The target is a CdiI immunity protein domain-containing protein from Burkholderia.

Target sequence: MKINAQEYPQLFNLLGSYLGQDSDIWGNNFDEIVTLYKNENTEEDVLALLHELNLLQERLGPALDDEFLKSYGHDFNPTLWGFTTASFFDALRKKLQ

Starting minibinder: GEKKEASNALLGAVKFLRKNPKSLEAAYSVVDVLKIFEEKGIQVPEQALEKLKEFIEENLLKDKIPQTVAKRLLRMIEKAMIKIEEEKKKRQ

All structures and binding changes here come from computational predictions of each variant's interface, and none is measured.

Q: With the starting binder as the template, what does R18→Y in helix 1 do?

A: It is predicted to impair binding severely. R18 forms salt bridges with the target's D22 and D24, whereas the tyrosine design cannot be placed reliably on the target. A neutral ring is probably a poor partner for two acidic side chains.

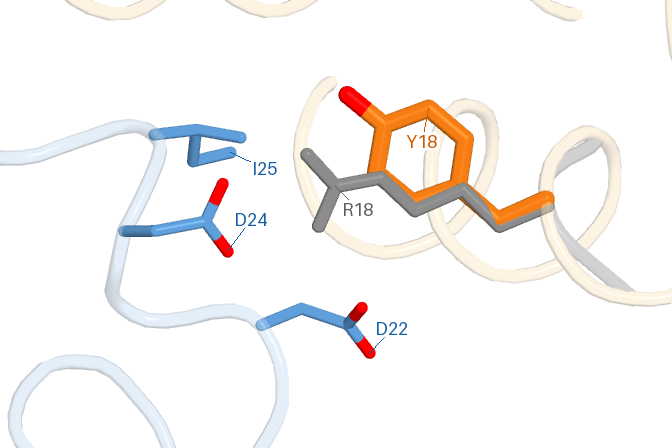
R18→Y overlaid on the template's pose, with the old side chain gray, the new one orange, and target residues D22, D24 and I25 blue. The close-ups each come from a single predicted structure, whose polar contacts are dashed; only those that persist from model to model count as bonds in the text.

Q: What happens with A48→T, in helix 3?

A: Predicted binding diminishes sharply. A48 rests against the target's I25, and their backbones share a hydrogen bond. With threonine, no dependable arrangement emerges, perhaps because a branched side chain prevents so close an approach.

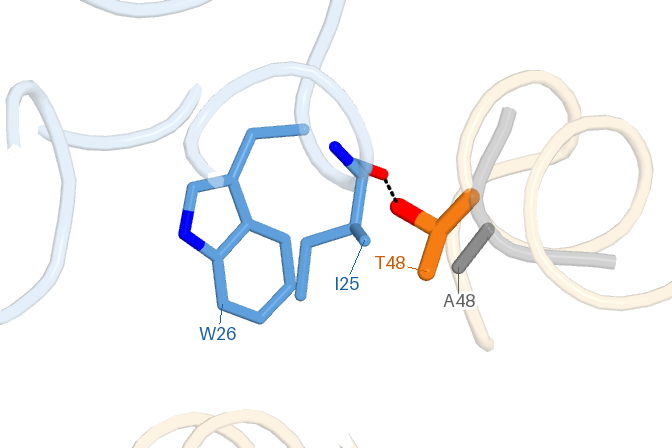
A48→T beside the target's I25 and W26.

Q: How does histidine fare in helix 1, as R18→H?

A: This mutation is predicted to diminish binding greatly. The salt bridges to target D22 and D24 give way to an uncertain complex. Histidine is shorter than arginine and mostly uncharged at neutral pH, so it likely lacks both reach and charge.

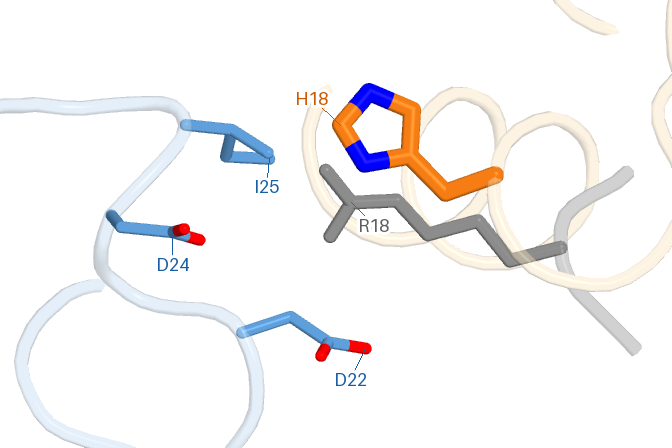
R18→H with target residues D22, D24 and I25.

Q: What about putting an arginine elsewhere in helix 1, with L11→R?

A: Binding is predicted to be badly impaired. L11 nestles against the target's S17, I25 and W26, while the arginine design has no clear docking position. Burying a charge in this largely nonpolar patch is probably costly.

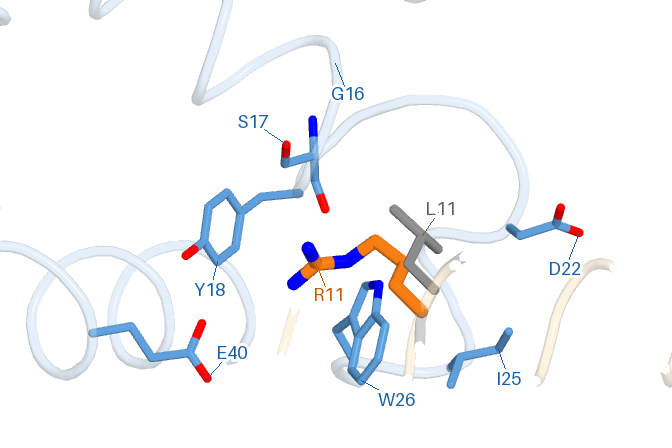
L11→R among target residues including S17, I25 and W26.

Q: Near the start of helix 1, what follows from K3→Y?

A: The design is predicted to bind far more weakly. K3 lies against the target's E40, and with tyrosine the binder's placement becomes doubtful. A flexible, positive side chain may suit that glutamate better than a bulky ring.

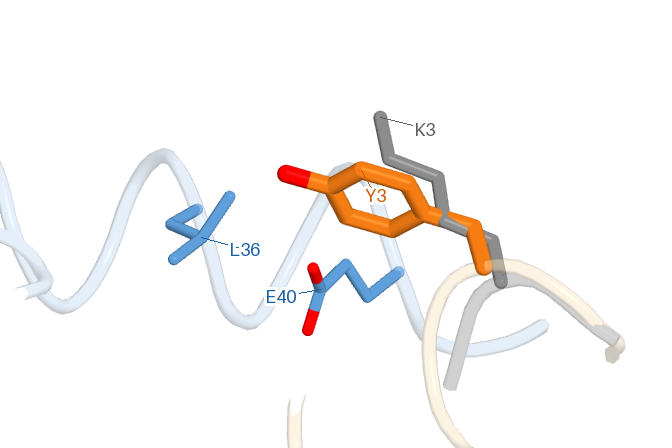
K3→Y laid onto the template's pose, near target L36 and E40.

Q: One helical turn along, what is the effect of S7→F?

A: It is predicted to improve binding, and this design becomes the template. Serine touches the target's W26 and hydrogen-bonds to its E40. Phenylalanine gives up that bond but lies against both residues, and its broad nonpolar surface plausibly repays the loss. Nearby, binder K3 gains a salt bridge to E40, while binder K4 stops packing against target N41.

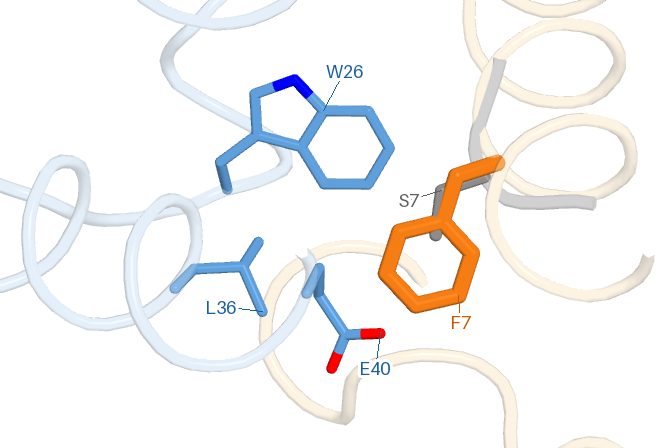
S7→F with the target's W26, L36 and E40.

Q: With F7 in place, how does K15→L in helix 1 turn out?

A: Leucine is predicted to impair binding heavily. K15 hydrogen-bonds to the backbone of target Q21 and forms a salt bridge with target D22. A hydrocarbon side chain can do neither, which may be why this design finds no convincing fit.

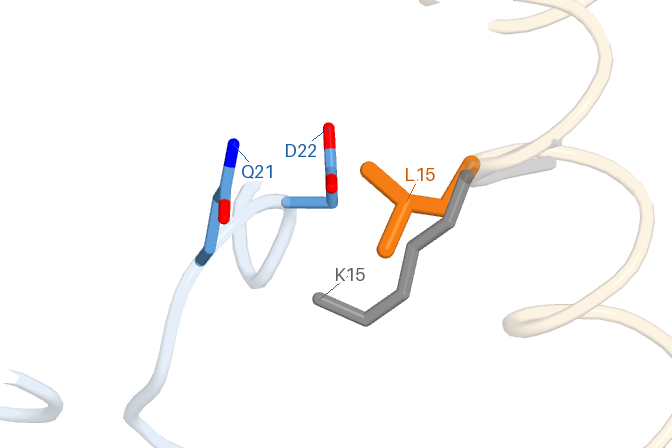
K15→L superimposed on the template's pose, beside target Q21 and D22.

Q: Next door, what does the swap of one nonpolar residue for another, V14→M, bring?

A: It brings a large drop in predicted binding. V14 touches the target's I25, but the methionine design yields no trustworthy complex. Being hydrophobic is apparently not enough, and the longer side chain may crowd this spot.

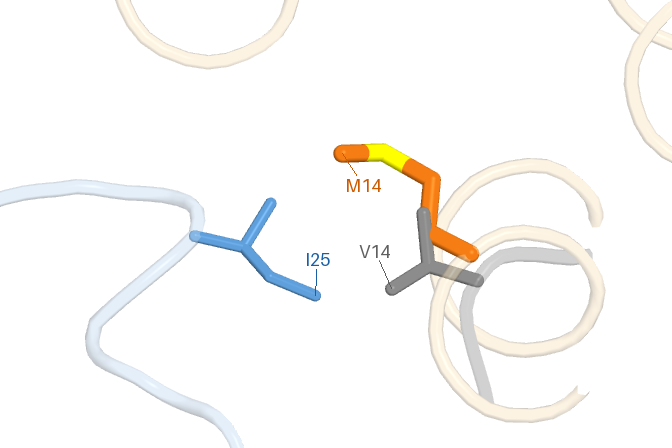
V14→M next to the target's I25.

Q: Farther along helix 1, what does K19→G do?

A: It is predicted to diminish binding. Neither lysine nor glycine keeps a steady hold on the target, so the contacts do not explain this. Glycine may loosen the helix, or a positive charge near the acidic target surface may be missed.

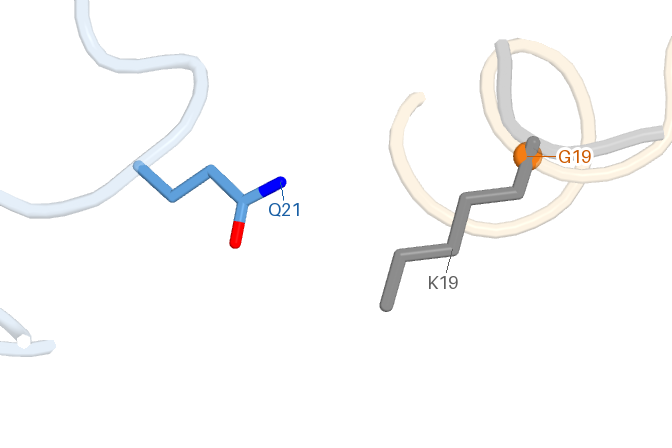
K19→G with target residue Q21.

Q: How does a branched hydrocarbon do at position 18, with R18→I?

A: Predicted binding is greatly impaired. The template's arginine pairs with target D22 and D24, while isoleucine leaves the docking unresolved. As with tyrosine and histidine, the lost charge is a likely cause.

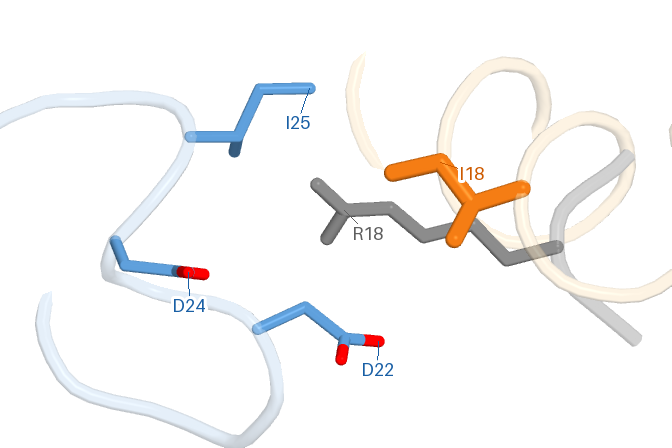
R18→I near the target's D22, D24 and I25.

Q: Over in helix 4, what comes of I84→K?

A: The mutation is predicted to impair binding. Position 84 makes no consistent contact with the target before or after, so any cause is presumably indirect, such as a disturbance of the binder's own helical packing.

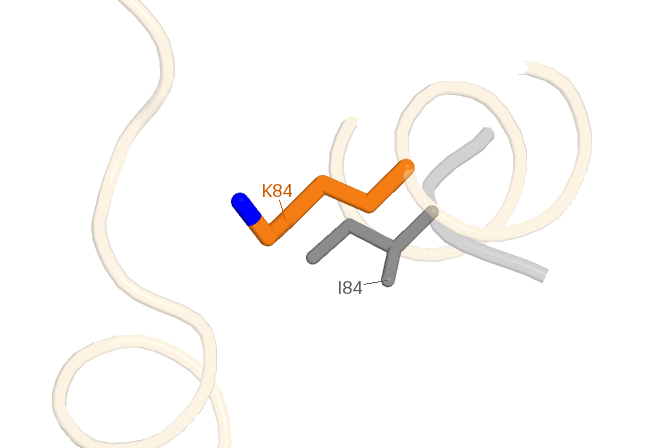
I84→K, with no target residue close enough to draw.

Q: What if one positive residue replaces another in helix 1, as in K19→R?

A: This is predicted to boost binding, so R19 joins F7 in the template. Where lysine has no lasting partner, arginine hydrogen-bonds to the target's Q21 and forms a salt bridge with its D22. Its longer reach and broad charged tip probably make those contacts possible.

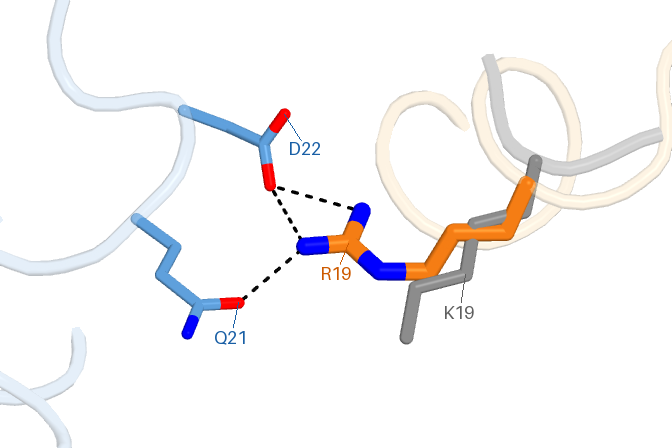
K19→R alongside target Q21 and D22.

Q: Back in helix 3, how does A48→I compare with the template?

A: It is predicted to diminish binding steeply. Alanine sits backbone to backbone with target I25, whereas the isoleucine design has no well-defined position. Polar threonine and nonpolar isoleucine fare alike, which points to bulk or branching as the problem.

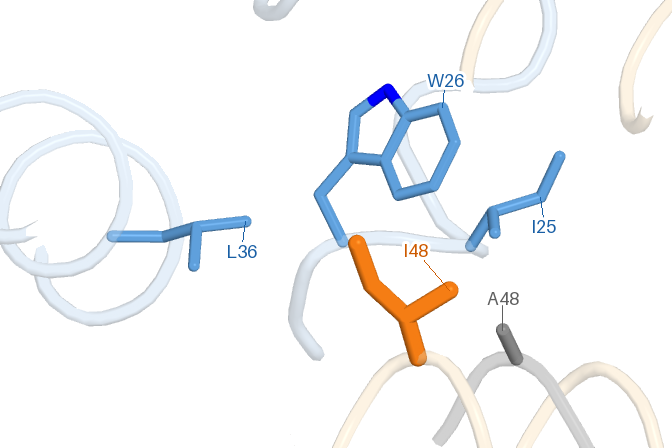
A48→I with the target's I25, W26 and L36.

Q: What is the result of K15→R, in helix 1?

A: Binding is predicted to improve, and R15 is carried into the template. Arginine keeps lysine's hydrogen bond to the backbone of target Q21 and its salt bridge and packing with D22, and it also leans against Q21. Among other shifts, binder F7 trades target L36 for Y18, binder L11 gains contact with target D22, and binder Q47 loses touch with target I25. Set beside K15→L, this suggests that the position needs positive charge and benefits from arginine's larger surface.

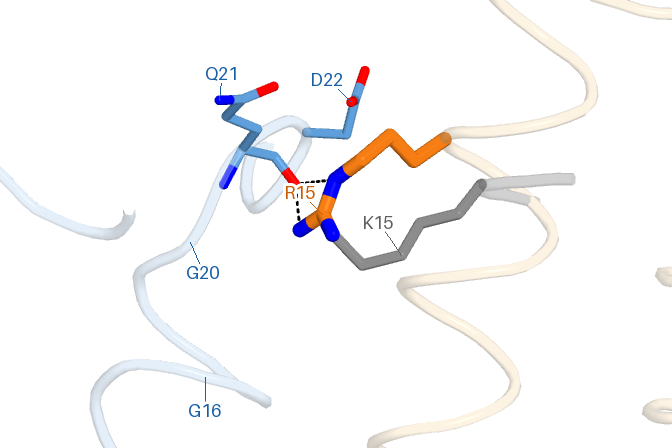
K15→R among target residues G16, G20, Q21 and D22.

Q: What does reversing a charge do, with R18→E?

A: It is predicted to impair binding drastically. In place of arginine's salt bridges to target D22 and D24, there is only an unreliable model of the complex. Glutamate would be expected to repel both aspartates.

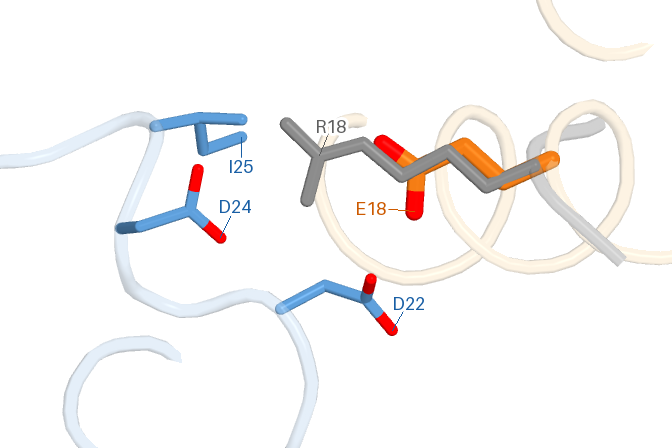
R18→E overlaid on the template's pose, with target D22, D24 and I25.

Q: How does L11→R behave now that the template carries F7, R15 and R19?

A: Once again, predicted binding is far weaker. L11 here touches the target's S17, D22 and I25, and arginine leaves the binder without a credible placement. Even with acidic D22 close by, the position seems to call for leucine's nonpolar shape.

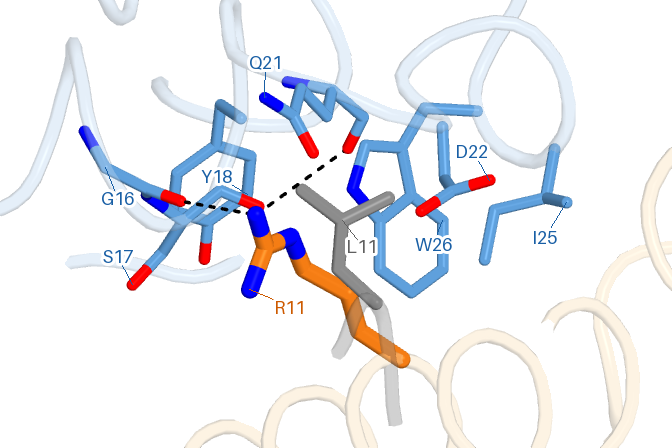
L11→R surrounded by target residues including S17, D22 and I25.

Q: What happens with leucine at position 18, R18→L?

A: This mutation is predicted to diminish binding severely. Leucine cannot reproduce the salt bridges to target D22 and D24, and the binder's orientation is left in doubt. Aromatic, aliphatic and acidic replacements all fare poorly, suggesting that arginine's charge and reach matter here.

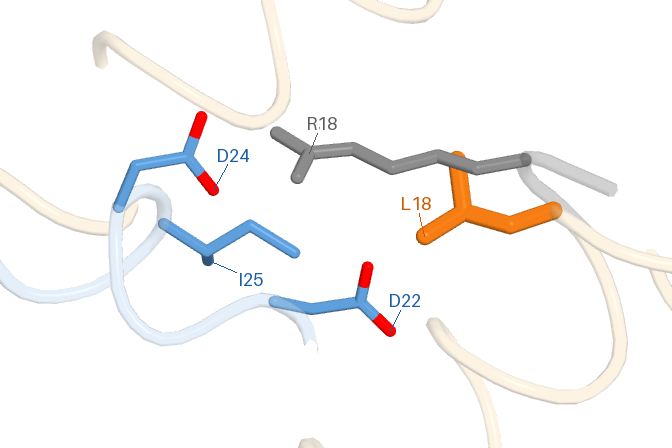
R18→L beside target residues D22, D24 and I25.

The best design carries S7→F, K15→R and K19→R, and it is predicted to bind far better than the start, with a confidently modelled interface.

Final sequence: GEKKEAFNALLGAVRFLRRNPKSLEAAYSVVDVLKIFEEKGIQVPEQALEKLKEFIEENLLKDKIPQTVAKRLLRMIEKAMIKIEEEKKKRQ

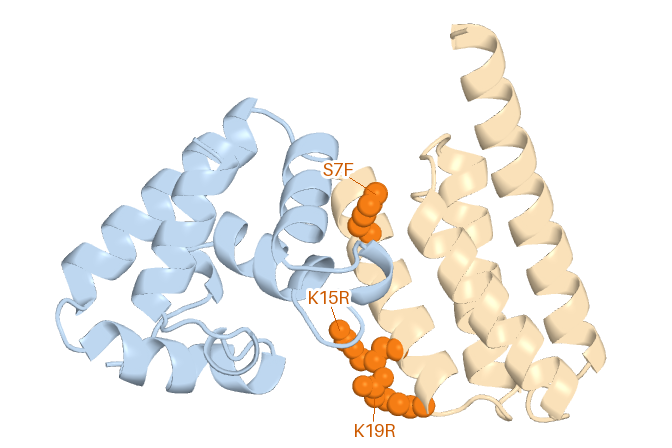
The whole final complex, with the target pale blue, the binder pale orange, and side chains that differ from the start as orange spheres.

Against this target, the predictions favor a helix that offers positive charge and nonpolar surface in separate places. Arginines at binder positions 15, 18 and 19 meet the target's Q21, D22 and D24, while a lysine at position 3 pairs with its E40. Between them, binder F7, L10, L11 and V14 cover the target's Y18, I25 and W26, with an aromatic ring preferred to serine at 7 and compact valine preferred to methionine at 14. In helix 3, the predictions favor a small alanine at 48, where the binder's backbone bonds to that of target I25.

They disfavor removing the positive charge at 3, 15 or 18, putting arginine at 11, and enlarging 14 or 48. Glycine at 19 and lysine at 84 also lower predicted binding, so even positions without steady target contacts deserve care.